# Substitutions in a minibinder against a Kwoniella cupin protein

The target is the (S)-ureidoglycine aminohydrolase cupin domain-containing protein from Kwoniella, possibly a single domain of it.

Target sequence: MSSSSSTKGGTDKRIQIFHDVNQMPLVNTKPGAWVCDLGSAEISENPYTGGIFVKDELAEDLDSASFPVNEWKYILEGEWHMVQEGKKLIARPGDVVFVPKGAAFLSLKNPFKAFFVTNRGGVQHKTYLKAKL

Starting binder sequence: MTDKEIDQLVEAQNEFMELIKTSGKKPEELGAEYLQQQKDKGLKKKQLKHLKIFVDREIKKFKEEN

This is the structural model for those sequences.
Amino acid sequence: MSSSSSTKGGTDKRIQIFHDVNQMPLVNTKPGAWVCDLGSAEISENPYTGGIFVKDELAEDLDSASFPVNEWKYILEGEWHMVQEGKKLIARPGDVVFVPKGAAFLSLKNPFKAFFVTNRGGVQHKTYLKAKL
Amino acid sequence: MTDKEIDQLVEAQNEFMELIKTSGKKPEELGAEYLQQQKDKGLKKKQLKHLKIFVDREIKKFKEEN
Repeated sequence: MSSSSSTKGGTDKRIQIFHDVNQMPLVNTKPGAWVCDLGSAEISENPYTGGIFVKDELAEDLDSASFPVNEWKYILEGEWHMVQEGKKLIARPGDVVFVPKGAAFLSLKNPFKAFFVTNRGGVQHKTYLKAKL
Repeated sequence: MTDKEIDQLVEAQNEFMELIKTSGKKPEELGAEYLQQQKDKGLKKKQLKHLKIFVDREIKKFKEEN
């Protein structure tokens, strides 16, 4: 019987479990848009961050002229409605959305919650003062 | 936007994508004319804001391909 060993890795190699992500504190980034960065792989040339995104009832329709990152979203609750190049796009719970860097689209105000992975290091989005009013 | 306003915007985006391929006009001239035409048809300020962003993007794409 060949043994498989659990290695005692340093802090960079430890498995992380994020329990009960629905109750994690969120940071407001735009009107009705909330983010929690759960974890980031910061070590390499290709950092990535996983997290939770919430769009609530205060959201507004928002144009993205050129999306700044590549992002995967797994829709947990609600529906994400978008318009791109003359098409209405709707992602529902259980759907996965990939938004490529440079994508141009209109994100509609419908509330939803998603798990995301995106190619950036962990950052806290600046709260936009006007949107909080 | 309302569902009707969104549908109107979607229709306008489709129409412009066809026009930029077929008109033969300079893209900037076509874009300006099209935005004015949609304004004259009664598209509201919010719809026109989003349509302009789309039109400008399509013009840039067209120039890069041609």

Every structure and binding outcome described here is a computational prediction, not a measurement.

## Mutant 1

What does p.Met1Asn + p.Met17Asn + p.Ile53Gln do to the starting binder?

Result: Predicted binding is greatly reduced, so the starting design remains the incumbent, the best so far. Originally, binder Met1 makes a backbone hydrogen bond to target Asp61, while Met17 and Ile53 rest against target Glu85 and Asp63. The mutant cannot be placed reliably. Losing nonpolar surface may be responsible, but no single substitution can be blamed.

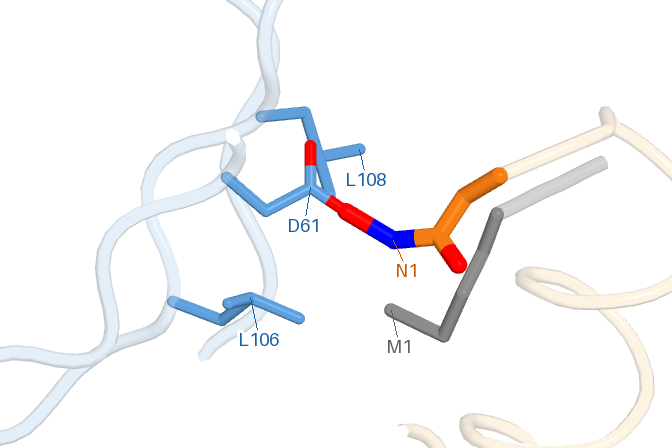
Binder p.Met1Asn near target Asp61, Leu106 and Leu108, with the old side chain gray, the new one orange and target residues blue. Throughout, dashed lines are the polar contacts of just the one model drawn; the text follows the consensus of the predictions, so the two can differ.

## Mutant 2

Does lengthening an amide in helix 1, with p.Asn14Gln, matter?

Result: Predicted binding is essentially unchanged, and the incumbent stays. Either side chain lies against target Gly86 and hydrogen bonds to its backbone, so the extra methylene seems to fit without adding anything.

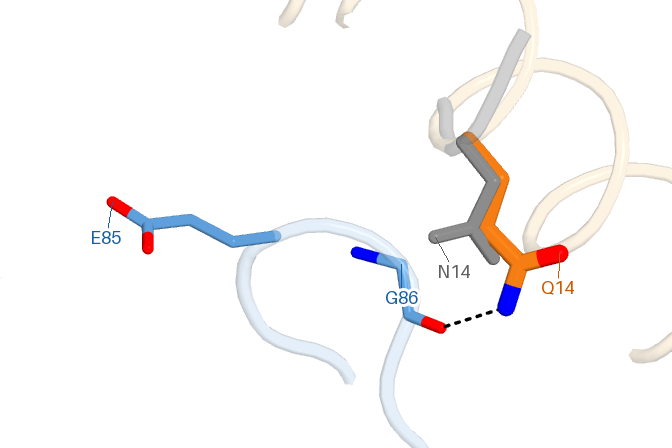
Binder p.Asn14Gln beside target Glu85 and Gly86.

## Mutant 3

How does p.Met1Tyr fare in the binder's N-terminal loop?

Result: It comes out behind in the prediction and is dropped. Tyrosine touches target Asp61, Leu106 and Leu108, but the backbone hydrogen bond to Asp61 disappears. New contacts elsewhere, including a salt bridge from binder Lys46 to that aspartate, do not compensate. The rigid ring may seat the terminus less well than flexible methionine.

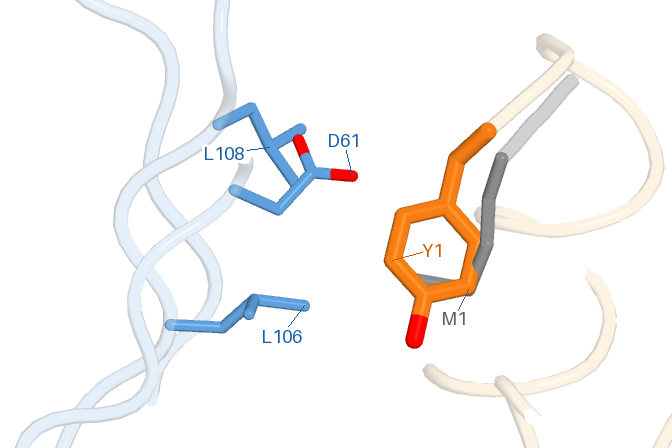
Binder p.Met1Tyr with target Asp61, Leu106 and Leu108.

## Mutant 4

What follows from p.Ile6Val + p.Val10Ile + p.Glu58Gln?

Result: Predicted binding is improved, and this mutant becomes the incumbent. In helix 1, the smaller Val6 still meets target Leu108, and the larger Ile10 still meets target Val83, Gly86 and Lys88. In helix 3, Gln58 removes a negative charge near target Glu85, which it only brushes. Binder Asp7 loses its salt bridge to target Lys88. A closer nonpolar fit or less repulsion could explain the gain, but this mutant cannot separate them.

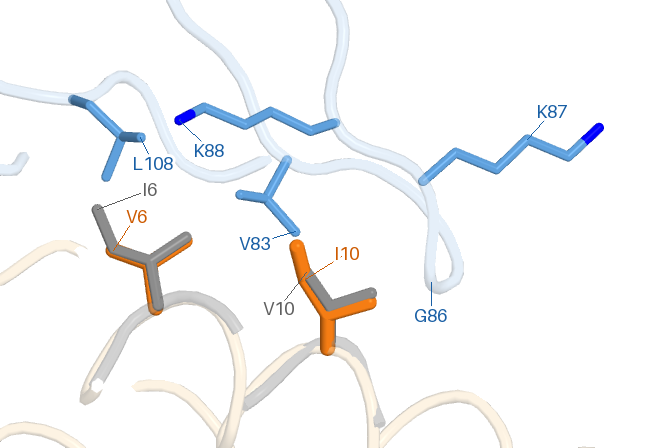
Binder p.Val10Ile and p.Ile6Val with target Val83, Gly86, Lys87, Lys88 and Leu108.

## Mutant 5

How does p.Gln13Met + p.Glu28Asp + p.His50Asn compare with the incumbent?

Result: The modelled interaction gets weaker, and none of these is kept. In helix 1, Met13 touches target Val83 and Gly86 but lacks glutamine's hydrogen bond to the Gly86 backbone. In helix 3, Asn50 retains contact with target Leu106 but loses histidine's hydrogen bond and packing with target Asp63. Position 28, in helix 2, has no lasting target contact either way. Either missing bond could contribute.

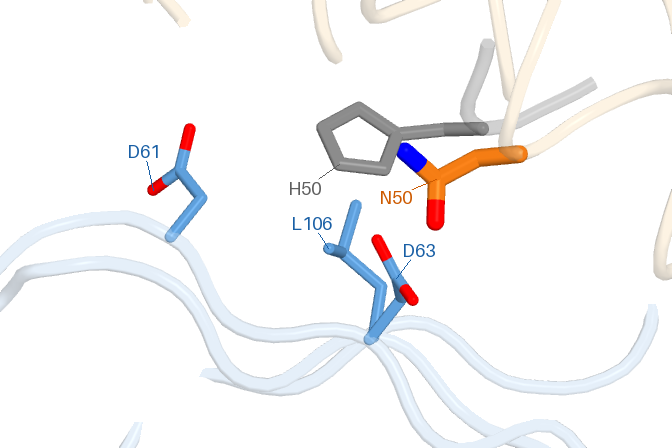
Binder p.His50Asn near target Asp61, Asp63 and Leu106.

## Mutant 6

What happens when helix 3 receives p.Lys46Arg + p.Ile53Arg + p.Phe54Arg?

Result: There is a large predicted loss, and the incumbent stands. Beforehand, binder Lys46 pairs with target Asp61, Ile53 lies against target Asp63 and Ala65, and Phe54 leans on target Glu85. Afterwards, no dependable arrangement emerges. Although the target is acidic here, added positive charge apparently cannot replace the fit of these side chains.

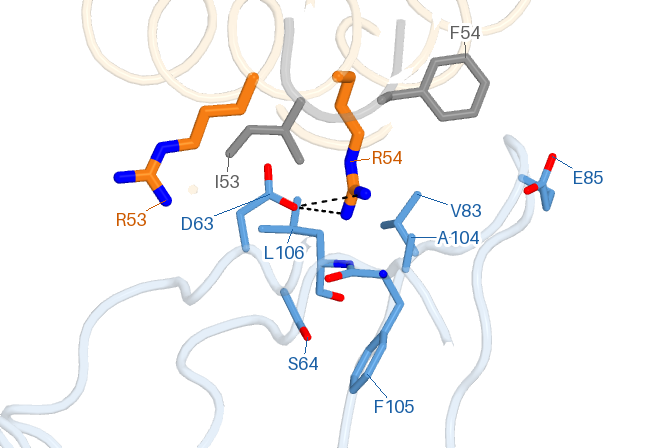
Binder p.Phe54Arg and p.Ile53Arg with target Asp63, Ser64, Val83, Glu85, Ala104, Phe105 and Leu106.

## Mutant 7

What is the effect of p.Ala12Leu + p.Asn14Gln + p.Gln58Glu?

Result: The mutant comes out about level in the prediction and is not adopted. Binder position 12 makes no persistent target contact, Gln14 preserves the bond to target Gly86, and Gln13 gains packing there. Glu58 restores the like charge near target Glu85. This hints that charge removal was not the main benefit in mutant 4, though the accompanying substitutions could mask a cost.

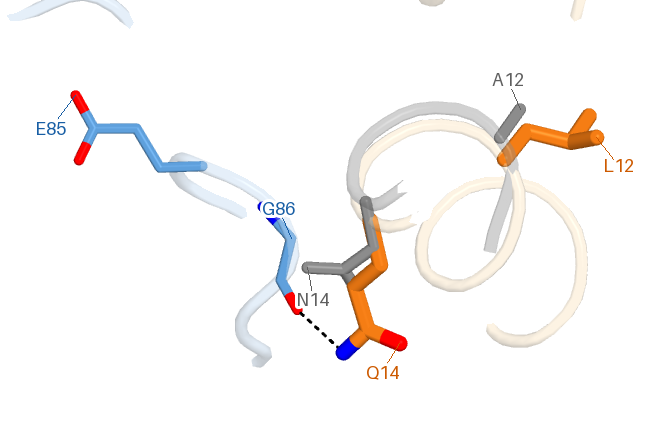
Binder p.Asn14Gln and p.Ala12Leu with target Glu85 and Gly86.

## Mutant 8

What does a shorter polar side chain, p.Gln13Ser, do in helix 1?

Result: It is expected to hurt considerably and is discarded. Binder Gln13 hydrogen bonds to the backbone of target Gly86, whereas serine scarcely reaches that residue. Binder Asn14 also loses its packing there. Polarity alone seems insufficient without the length to reach the target loop.

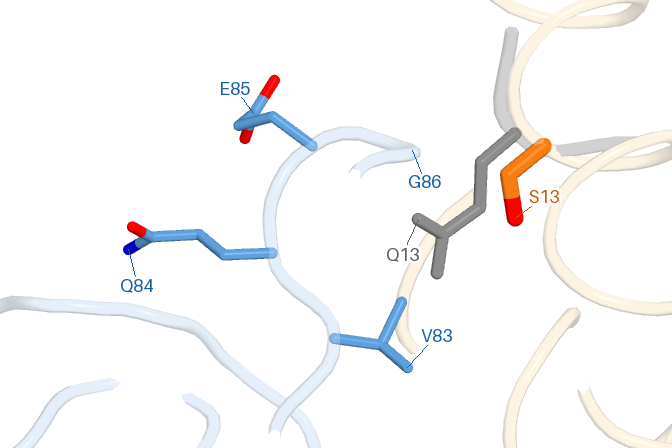
Binder p.Gln13Ser beside target Val83, Gln84, Glu85 and Gly86.

## Mutant 9

How does p.His50Asn behave on its own?

Result: It comes out ahead in the prediction and becomes the incumbent. Binder Asn50 gives up histidine's packing against target Asp63 but this time keeps the hydrogen bond, along with contact to target Leu106. Binder Met1 now also reaches Leu106, and binder Arg57 gains a hydrogen bond to the backbone of target Ala65. The compact amide may let its neighbours settle better. Mutant 5's loss therefore probably reflects p.Gln13Met or the combination.

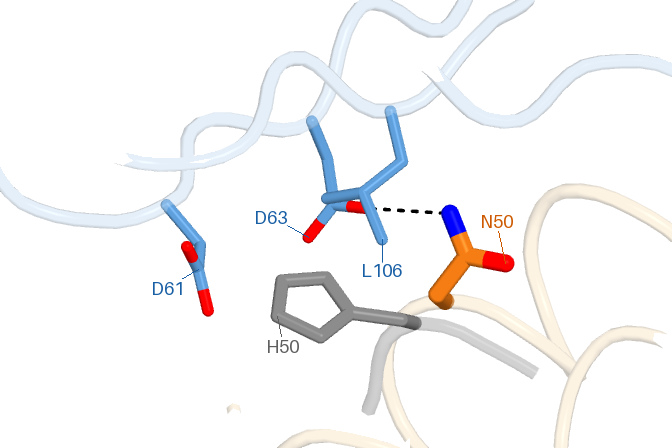
Binder p.His50Asn with target Asp61, Asp63 and Leu106.

## Mutant 10

What comes of placing a ring in helix 1 with p.Leu9Tyr?

Result: The modelled interaction gets much weaker, so leucine stays. Binder Leu9 only grazes target Leu106, while tyrosine presses against both it and target Val83. However, binder Met1 loses contact with Leu106, Asn50 loses its bond to target Asp63, and Phe54 leaves target Glu85. The ring may act as a wedge, making local contacts while displacing others.

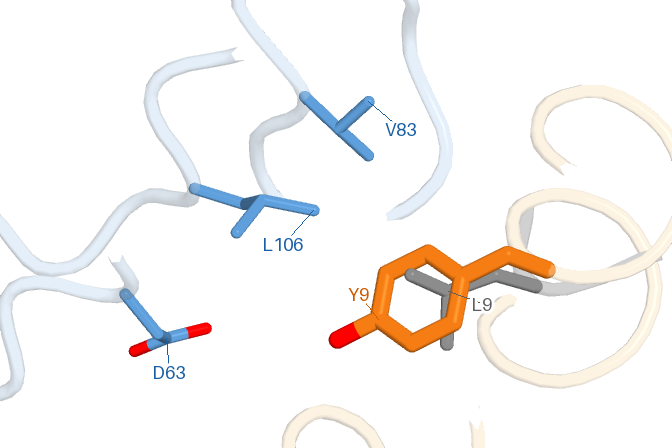
Binder p.Leu9Tyr near target Asp63, Val83 and Leu106.

## Mutant 11

Where does p.Gln13Glu + p.Met17Lys + p.Leu43Phe leave the design?

Result: It falls far behind the incumbent in the prediction and is set aside. Binder Gln13 normally bonds to target Gly86, Met17 rests on target Glu85, and loop residue Leu43 has no stable target contact. The mutant's placement is too uncertain to assign contacts. Glutamate cannot donate a hydrogen bond as glutamine can, which is one possible cause among several.

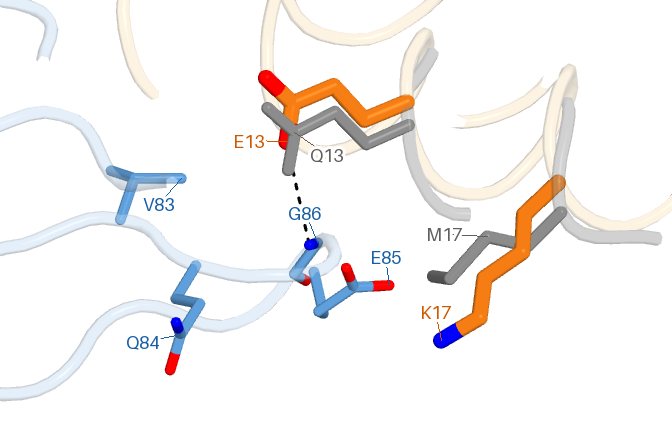
Binder p.Gln13Glu and p.Met17Lys with target Val83, Gln84, Glu85 and Gly86.

## Mutant 12

How does the design respond to p.Ile53Thr in helix 3?

Result: Predicted binding is reduced, and isoleucine is retained. Binder Ile53 spans target Asp63 and Ala65, but the smaller, more polar threonine touches only Ala65. Binder Asn50 gains packing and a backbone hydrogen bond with Asp63, apparently too little to replace isoleucine's nonpolar bulk.

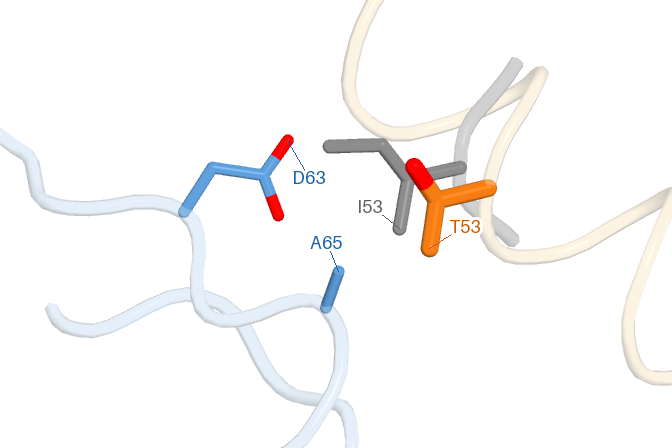
Binder p.Ile53Thr beside target Asp63 and Ala65.

## Mutant 13

What does p.Asn14Asp + p.Met17Phe + p.Arg57Tyr bring?

Result: It brings a large predicted loss, leaving the incumbent in place. Before the change, binder Asn14 bonds to target Gly86 and Met17 contacts target Glu85. Binder Arg57, in helix 3, bonds to the backbones of target Ala65 and Gly102 and lies on Ala104. The mutant yields no trustworthy complex, so its contacts cannot show which substitution matters.

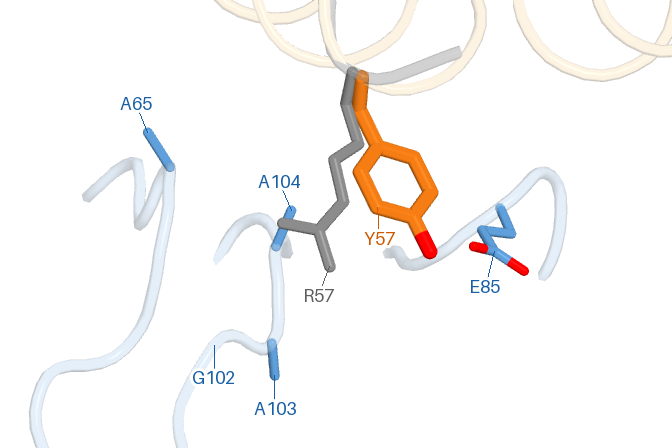
Binder p.Arg57Tyr, overlaid on the earlier design's pose, with target Ala65, Glu85, Gly102, Ala103 and Ala104.

## Mutant 14

What happens with p.Val6Arg in helix 1?

Result: Predicted binding is sharply reduced, and valine stays. Binder Val6 sits against target Leu108, whereas the arginine mutant has no well-defined position on the target. Both isoleucine and valine make this contact, suggesting that a long, charged side chain is a poor match for the nonpolar patch.

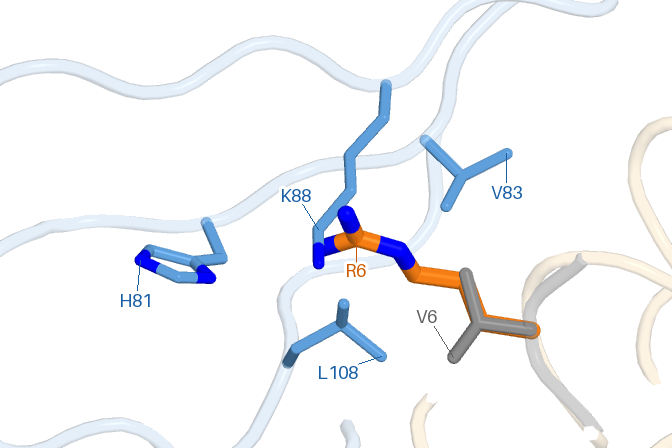
Binder p.Val6Arg, superimposed on the earlier design's pose, with target His81, Val83, Lys88 and Leu108.

## Mutant 15

How does p.Met1Lys fare at the N-terminus?

Result: It is expected to hurt greatly and is not kept. Binder Met1 provides a backbone hydrogen bond to target Asp61 and touches target Leu106. With lysine, the binding arrangement is unresolved. Any attraction to the aspartate seems a poor exchange for methionine's nonpolar contact, and since tyrosine also fell short, shape probably matters too.

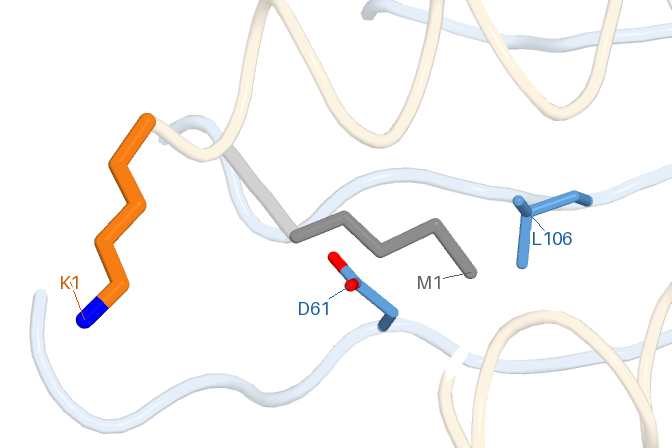
Binder p.Met1Lys, laid onto the earlier design's pose, with target Asp61 and Leu106.

## Mutant 16

What does p.Arg57Phe change?

Result: Predicted binding is about the same, so the incumbent remains. Phenylalanine keeps the contact with target Ala104 but loses arginine's bonds to the backbones of target Ala65 and Gly102. Meanwhile, binder Gln58 gains a hydrogen bond to target Glu85. Arginine's bonds may contribute little, or the new bond may offset their loss.

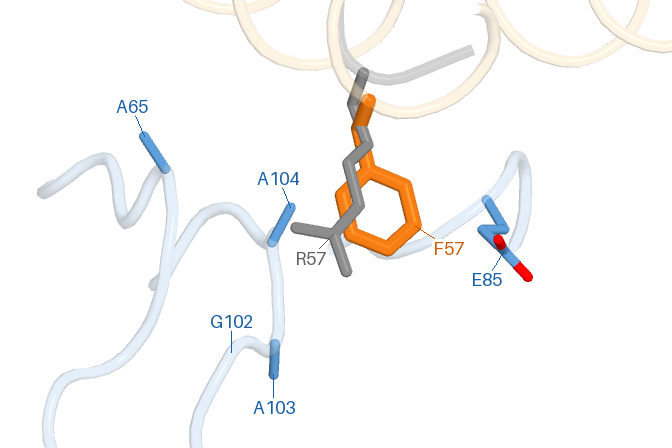
Binder p.Arg57Phe with target Ala65, Glu85, Gly102, Ala103 and Ala104.

## Mutant 17

How does p.Lys49His + p.Phe54Asn + p.Arg57Pro, all in helix 3, turn out?

Result: The modelled interaction holds roughly steady, and the incumbent is kept. Binder Asn54 and Pro57 only skim target Glu85 and Ala104, giving up their predecessors' packing and arginine's hydrogen bonds. However, His49 bonds to target Asp63, which lysine hardly reached. Binder Ile53 adds contacts with target Ser64 and Ala104, and Gln58 bonds to target Glu85. These gains may balance the losses, despite proline's tendency to disturb helices.

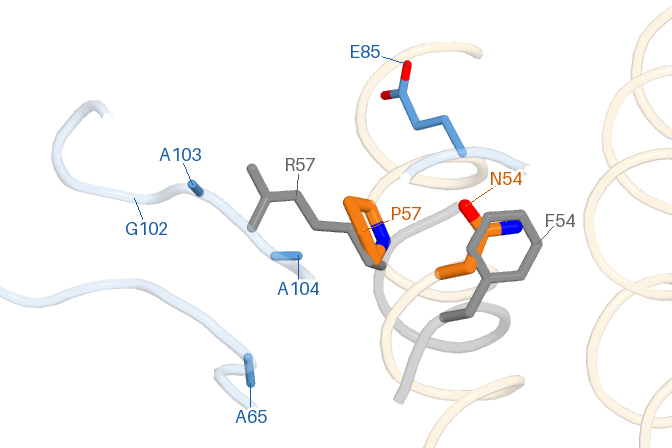
Binder p.Arg57Pro and p.Phe54Asn with target Ala65, Glu85, Gly102, Ala103 and Ala104.

## Mutant 18

What is the effect of p.Ile10Thr in helix 1?

Result: This is a predicted loss, so isoleucine stays. Threonine still touches target Val83 and Gly86 but no longer reaches target Lys88. That lysine instead contacts binder Val6 and forms a salt bridge with binder Asp7. These apparently do not make up for the larger nonpolar side chain.

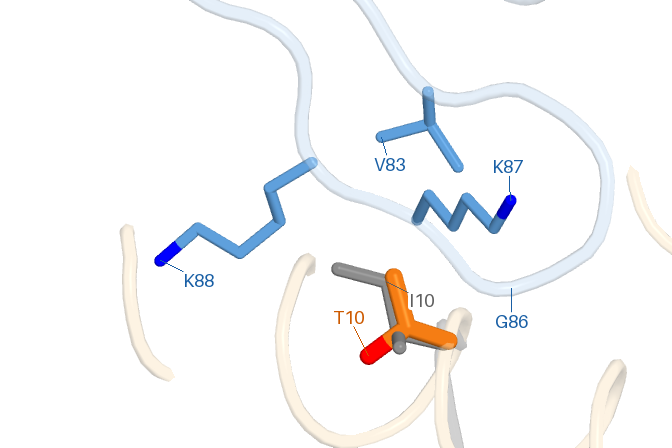
Binder p.Ile10Thr with target Val83, Gly86, Lys87 and Lys88.

## The final design

The best design overall is mutant 9, which carries p.Ile6Val + p.Val10Ile + p.His50Asn + p.Glu58Gln. It comes out far ahead of the start in the prediction, and its interface is modelled with confidence.

Final binder sequence: MTDKEVDQLIEAQNEFMELIKTSGKKPEELGAEYLQQQKDKGLKKKQLKNLKIFVDRQIKKFKEEN

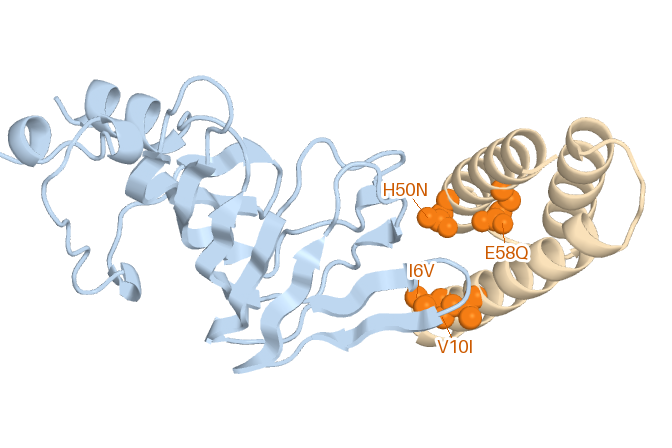
The whole final complex, with the target pale blue, the binder pale orange and side chains that differ from the start as orange spheres.

## What this target wants from a binder

The predictions favor moderately sized nonpolar side chains near the binder's N-terminus: Met1 against target Leu106, Val6 against target Leu108, and Ile10 across target Val83, Gly86 and Lys88. Further along helix 1, they favor amides that bond to the backbone of target Gly86. Binder position 13 does best with glutamine, while position 14 accepts asparagine or glutamine.

In helix 3, they favor compact Asn50 bonded to target Asp63, with Ile53 covering target Asp63 and Ala65. Binder Met17 and Phe54 rest against target Glu85, and binder Lys61 forms a salt bridge with it, though none is tested alone. Binder positions 54, 57 and 58 appear more tolerant, at least when neighbouring contacts can adjust.

The predictions argue against positive side chains at binder positions 1 and 6, tyrosine at 1 or 9, serine at 13, threonine at 10 or 53, and arginines at 46, 53 and 54 together. Even on this acidic surface, they favor well-fitted nonpolar packing and well-placed amides over simply adding positive charge or bulk.